Mutating a minibinder against a HicB family antitoxin

An aspartate sits on a strand among leucines, phenylalanines and tyrosines, a negative charge in largely hydrophobic company. This site belongs to our target, a type II toxin-antitoxin system HicB family antitoxin from Cytophagales.

Target sequence: MPNKIGHEAHYNDGKHSVNVKLSLIEFEEDGLFFVYSPALDLTGYGKTHEEARDSYNVAMEEFIKYTTNKKTTAEVLANLGWNVSKKKRISAPSLSELLQSRVYLEEIFTEKQFRKTDEEVNIPSFA

Starting binder, 73 residues: MKEFFKKLTPSEIEQIIKESRAAFRLDYFTSNSEMFSELIEVVREILAKNTGPFMRKAAIQEAIFKVRSKYDQ

The two are predicted to dock like this:
Amino acid sequence: MPNKIGHEAHYNDGKHSVNVKLSLIEFEEDGLFFVYSPALDLTGYGKTHEEARDSYNVAMEEFIKYTTNKKTTAEVLANLGWNVSKKKRISAPSLSELLQSRVYLEEIFTEKQFRKTDEEVNIPSFA
Amino acid sequence: MKEFFKKLTPSEIEQIIKESRAAFRLDYFTSNSEMFSELIEVVREILAKNTGPFMRKAAIQEAIFKVRSKYDQ
């Protein structure tokens, strides 16, 4: 993942980043393994858990690269329900907000055997 | 709620894509219908075996990355 130490992008020179800790949900559906990030609505899958995790890592890399290259990070996060302040602070949606906005998330919690882990994500500067 | 596409036509794939709320924009070179048709085909290929809710999410996501990568370079 591209990295820049930092947080706020009150964007004078364009090189600030924010670290966030996000939940990943791991579960099975129809004989496949999934790794899902509710905050970013990103999904990995595979025939084994390891494949699913690798698939998720690729998806995360592509997400970061694309939004950084197109300079759309703030817009995409806002569309995902993130709080993006004028001081370039960001925070992920709450679990309550995610349960209302992410299709099928409640089904995972109520109907599936799942595990929760955390990941630290560096989100590059945005303006 | 479980609404599922059992036999997915290109039109059904298009609807799934439009409703997906995917994090990624489909903004390729000012609205390219050839790119969108290719997106539909790739999603359809991925969903040939599994069409459950999270597989649909994964398929759309994977297809966006694949098609977008082709046209960005």

The binder meets the site mainly through helix 3 and the loop after helix 1. Nothing here is measured in a laboratory: every structure and outcome is computed. Each trial mutates the baseline, the best design so far, and is judged against it.

The first trial makes Glu62Ile in binder helix 3, and the variant is predicted to bind less well than the baseline. The glutamate hydrogen-bonds to target Tyr45, whereas isoleucine can only rest against the ring. That bond probably matters, and a new salt bridge between binder Arg68 and the target's own Glu62 does not make up the difference.

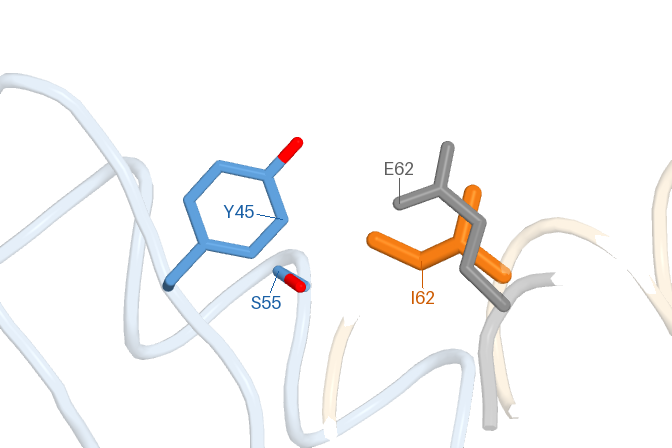
Binder Glu62Ile beside target Tyr45 and Ser55, with the old side chain gray, the new one orange and target residues blue. Dashes in these pictures mark polar contacts in a single prediction; the text follows the consensus of the predictions, so the two can differ.

Trial 2 pairs Ser20Gln in helix 1 with Phe54Trp in helix 3, and the result is a predicted gain in binding. Ser20 has no steady contact, and Gln20 only grazes target Asp41. Trp54 keeps the phenylalanine's packing against target Phe27, Phe34, Tyr36, Tyr104 and Ile108 and its backbone hydrogen bond to Glu29, while adding packing against Glu29 and Thr43. The larger ring plausibly fills this aromatic pocket better, although neither mutation is tested alone. Both are carried forward.

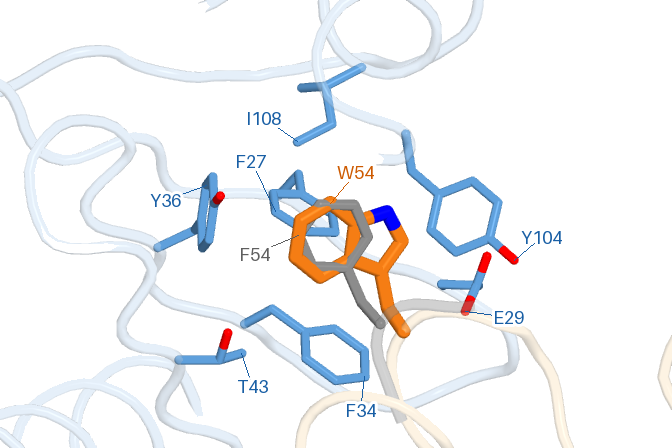
Binder Phe54Trp among target Phe27, Glu29, Phe34, Tyr36, Thr43, Tyr104 and Ile108.

With Arg68Gln in helix 3, predicted affinity is about maintained. Arginine lies against target Tyr66, which glutamine scarcely reaches. Meanwhile binder Phe65 gains contact with target Leu42, Phe63 and Tyr66, which may compensate. The baseline keeps Arg68.

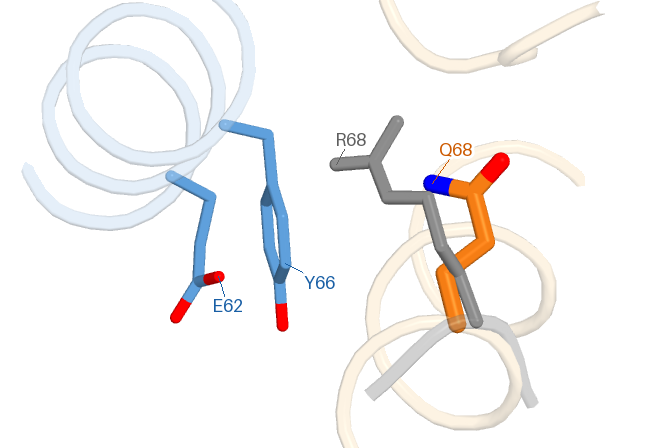
Binder Arg68Gln near target Glu62 and Tyr66.

A binder carrying Pro53Trp and Gln61Val, both in helix 3, underperforms the baseline in modelled binding. Position 53 trades target Glu29 for Val103 while staying against Tyr104, and binder Trp54 loses its hold on Glu29. Valine gives up the glutamine's hydrogen bond to the backbone of target Thr43 and makes little contact. Either mutation could be responsible.

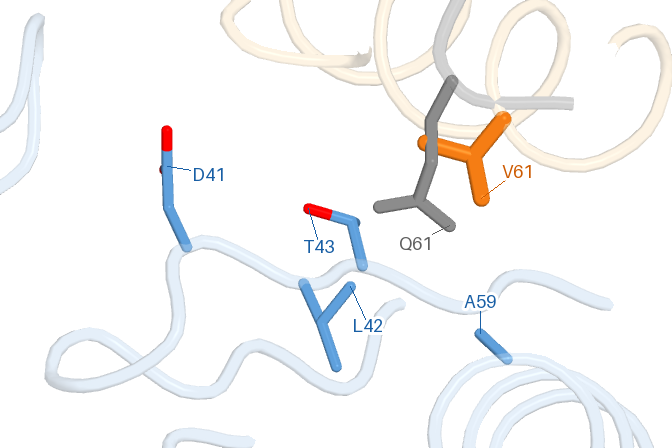
Binder Gln61Val facing target Asp41, Leu42, Thr43 and Ala59.

Trial 5 examines Gln61Met alone, and the result is a predicted loss of binding. Methionine preserves the packing against target Leu42 and Thr43 and even adds Ala59, but it lacks the amide that bonds to the Thr43 backbone. This suggests that the strand needs a polar partner here more than extra hydrophobic contact.

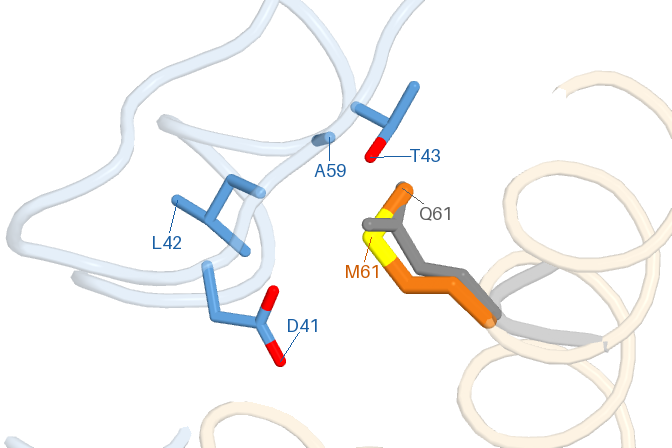
Binder Gln61Met facing target Asp41, Leu42, Thr43 and Ala59.

The Phe65Met variant's computed affinity is roughly unchanged. From helix 3, either side chain covers target Ala59 and Glu62, so a flexible hydrophobic chain can apparently stand in for the ring. Phe65 stays in the baseline.

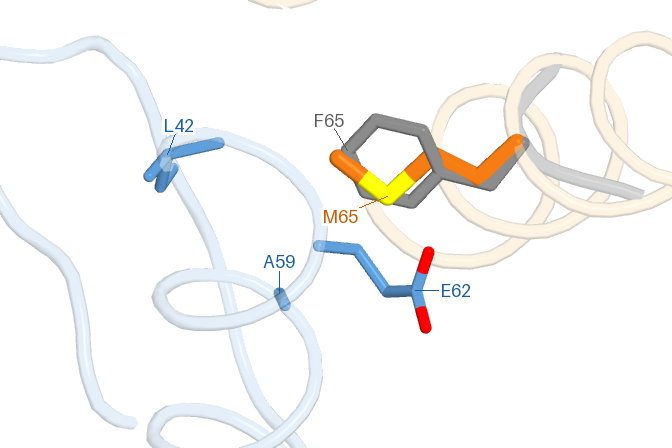
Binder Phe65Met with target Leu42, Ala59 and Glu62.

Trial 7 puts Ala22Gly in the loop, and this binder is predicted to outperform the baseline. Alanine nestles against target Leu42, Phe63 and Leu80, while glycine only brushes these, along with Leu40 and Asp41. Binder Tyr28 gains contact with target Lys70. Lighter packing does not explain a gain, though glycine's backbone freedom may let the loop settle more comfortably. Gly22 is carried forward.

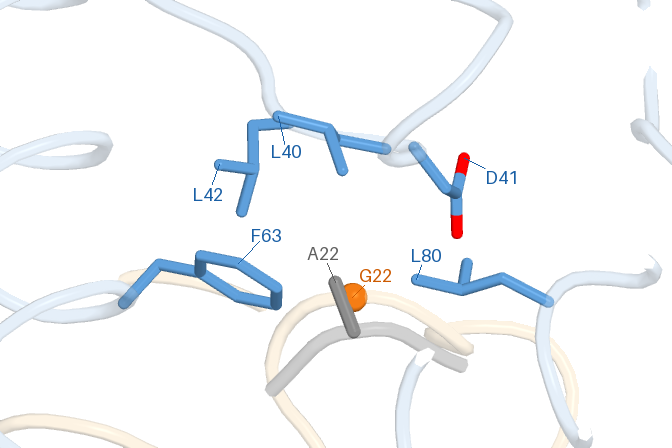
Binder Ala22Gly near target Leu40, Asp41, Leu42, Phe63 and Leu80.

For Leu26Met, in the same loop, the result is a loss in predicted binding. Neither side chain has a steady partner on the target, but binder Tyr28 loses contact with target Tyr66 and Lys70. The effect may be indirect, passing through the shape of the loop.

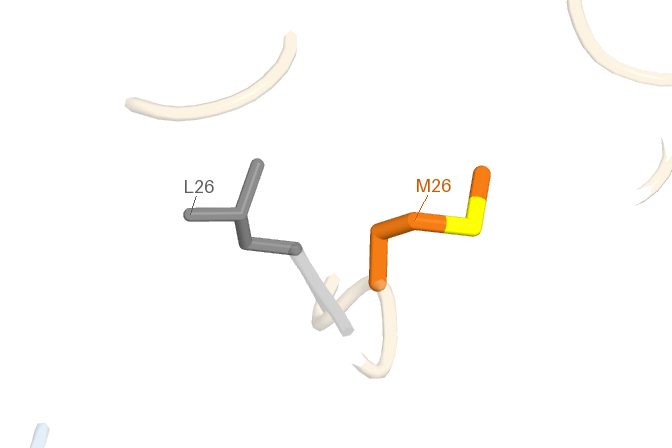
Binder Leu26Met, with no target residue near enough to draw.

With Gly22Tyr, expected affinity decreases. The tyrosine leans on target Asn79 instead of the patch that glycine skims, and neighboring binder Arg21 loses its backbone hydrogen bond to target Asp41 and its contact with Leu80. Since glycine beats both alanine and tyrosine, this loop position seems to favor minimal bulk or a flexible backbone.

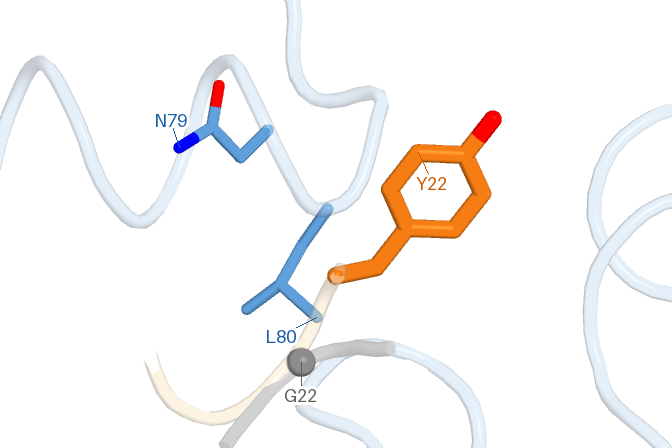
Binder Gly22Tyr near target Asn79 and Leu80, with the old binder laid onto the new pose.

Trial 10 combines Arg68Trp in helix 3 with Asp72Gly in the tail, and the variant falls short of the baseline in predicted binding. Tryptophan lies against target Lys65, Tyr66 and Asn69 but forfeits the salt bridge that arginine makes to target Glu62 in this baseline. Glycine gives up the aspartate's hydrogen bond and packing with target Tyr66. Both remove polar contacts, and their effects cannot be separated.

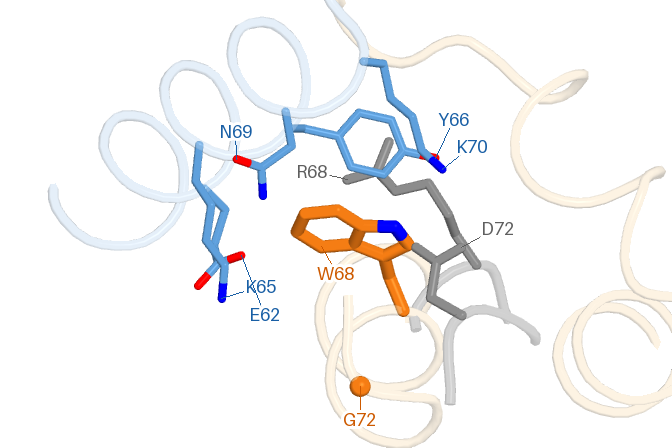
Binder Arg68Trp and Asp72Gly with target Glu62, Lys65, Tyr66, Asn69 and Lys70.

Trial 11 examines the loop mutation Tyr28Asp and finds a predicted gain in binding. Tyrosine contacts target Tyr66 and Lys70, whereas aspartate keeps only Tyr66. A negative charge near that lysine could help, but Asp28 forms no salt bridge, so the contacts leave the gain unexplained. Asp28 joins the baseline.

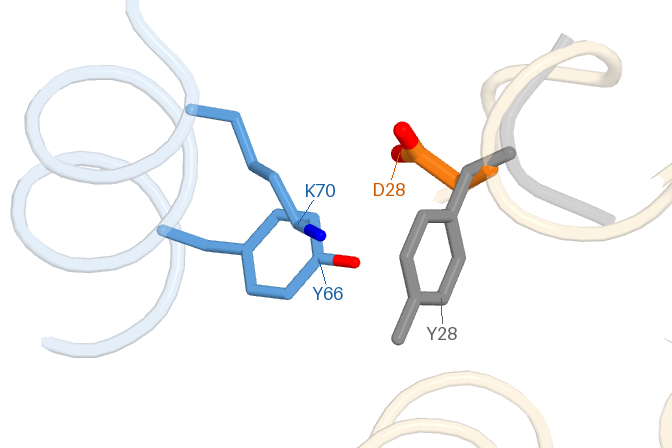
Binder Tyr28Asp beside target Tyr66 and Lys70.

The Arg68Asn variant's predicted affinity decreases sharply. Asparagine still meets target Tyr66 but loses the salt bridge to target Glu62, and binder Arg21 lets go of target Asp41 and Leu80. Lost charge is unlikely to be the whole reason, because glutamine is tolerated in trial 3, albeit on an earlier baseline. Asparagine's shorter reach and poorer fit to a helix may contribute.

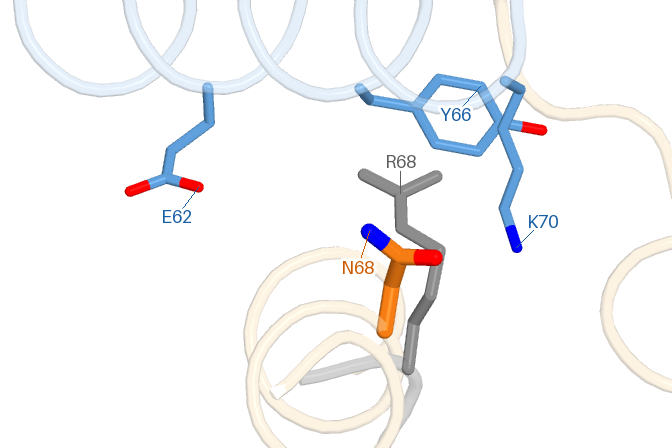
Binder Arg68Asn near target Glu62, Tyr66 and Lys70.

A binder carrying Arg25Lys in the loop is predicted to bind more weakly than the baseline. Both residues form a salt bridge with target Glu75, but packing shifts from Thr72 to Glu75 and Val76. Elsewhere, binder Arg68 loses its bridge to target Glu62 while binder Asp72 gains one to target Lys70. Charge alone seems insufficient, and arginine's longer, flat-ended side chain may fit better.

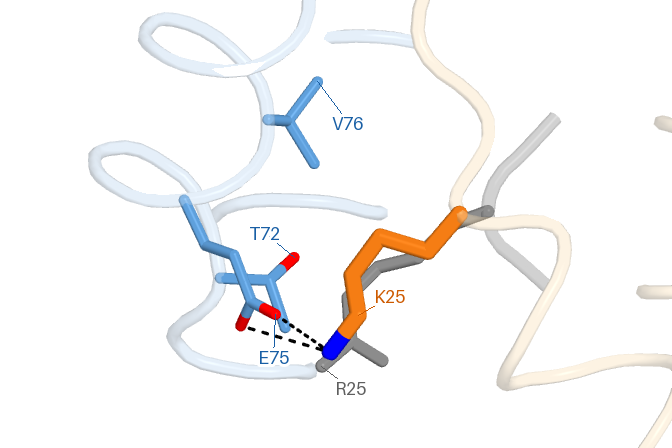
Binder Arg25Lys with target Thr72, Glu75 and Val76.

For Lys57Leu in helix 3, the result is a large loss in computed binding. Lysine runs along target Tyr36 and Val103 and pairs its charged tip with Asp41. Leucine touches only target Tyr104, probably leaving the aspartate short of a partner in a hydrophobic setting, where unpaired charge is costly.

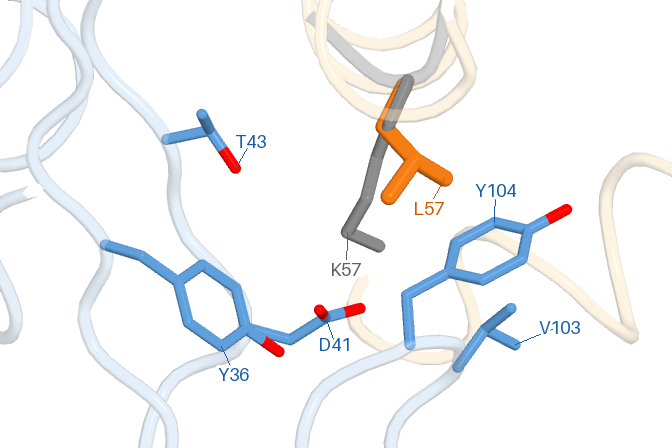
Binder Lys57Leu among target Tyr36, Asp41, Thr43, Val103 and Tyr104.

With Glu19Pro, modelled affinity is about maintained. Glutamate rests on target Val103, and proline only skims Val103 and Asp41. Proline often disrupts helices, but this position near the end of helix 1 appears forgiving. The baseline keeps Glu19.

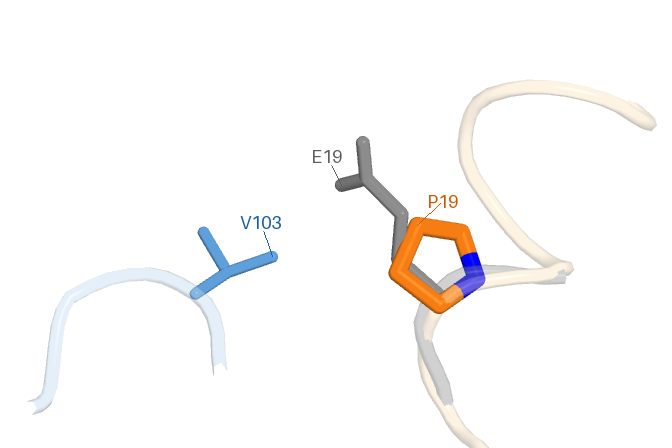
Binder Glu19Pro beside target Val103.

Trial 16 makes Lys57Trp, which underperforms the baseline in predicted binding. The ring lies against target Asp41 without balancing its charge, and the lysine's contacts with Tyr36 and Val103 disappear. As with leucine, hydrophobic bulk appears to be no substitute for the salt bridge.

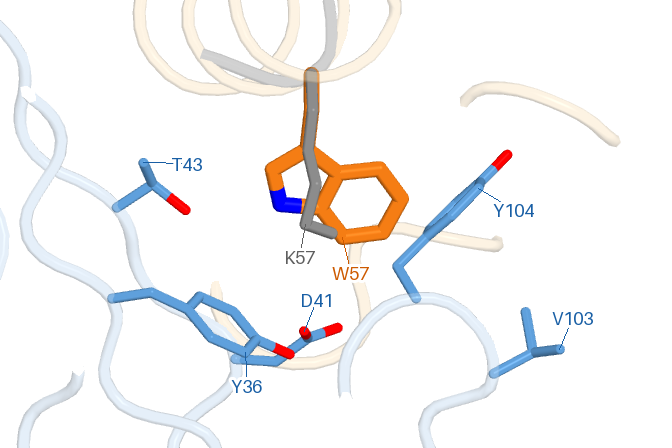
Binder Lys57Trp among target Tyr36, Asp41, Thr43, Val103 and Tyr104.

Trial 17 examines Arg21Tyr in the loop, and the result is a predicted gain in binding. Arginine touches target Leu80 and hydrogen-bonds to the Ser101 backbone, but it also sits near the like charge of target Arg102. Tyrosine instead settles on target Leu42. The backbone hydrogen bond to target Asp41 passes from binder position 21 to Gly22, and binder Gln20 now packs against and hydrogen-bonds to target Tyr104. Relief of repulsion and a reseated loop plausibly outweigh the lost contacts, which include the salt bridge from binder Arg68. Tyr21 is kept.

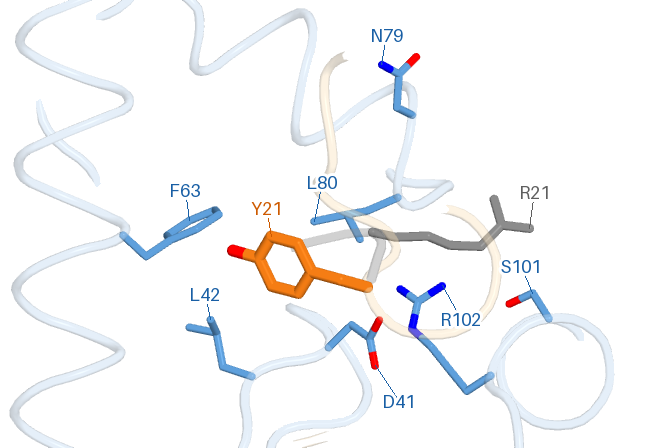
Binder Arg21Tyr with target Asp41, Leu42, Leu80, Ser101 and Arg102.

The best design overall carries Ser20Gln, Arg21Tyr, Ala22Gly, Tyr28Asp and Phe54Trp. It is predicted to bind far better than the start, and its interface is modelled with confidence.

Final binder: MKEFFKKLTPSEIEQIIKEQYGAFRLDDFTSNSEMFSELIEVVREILAKNTGPWMRKAAIQEAIFKVRSKYDQ

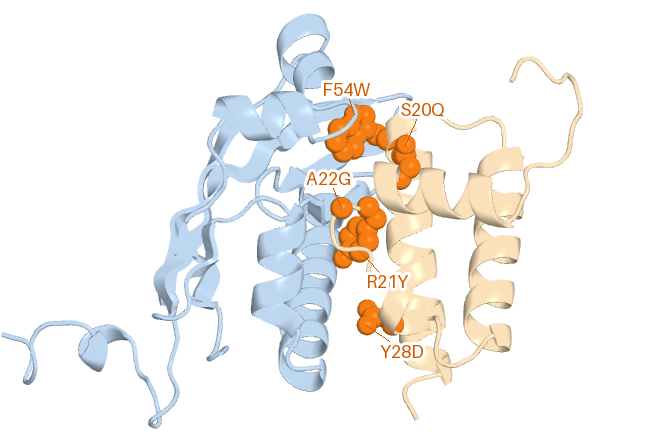
The final complex, with the target pale blue, the binder pale orange and side chains that differ from the start as orange spheres.

The predictions favor a helix 3 that combines an aromatic anchor with well-placed polar groups. Binder Trp54, introduced together with Gln20, occupies the target's aromatic pocket. Binder Lys57 pairs with target Asp41, binder Gln61 bonds to the backbone of target Thr43, and binder Glu62 bonds to target Tyr45. Every hydrophobic replacement tried at these three polar positions lowers predicted binding. Binder position 65 accepts phenylalanine or methionine, while position 68 does best with a long polar side chain and poorly with asparagine.

In the binder's loop, the predictions favor tyrosine at 21 against target Leu42, glycine at 22, arginine rather than lysine at 25 opposite target Glu75, leucine over methionine at 26, and aspartate at 28 beside target Tyr66. They argue against bulk at binder position 22, positive charge next to target Arg102, and leaving target Asp41 without its salt bridge.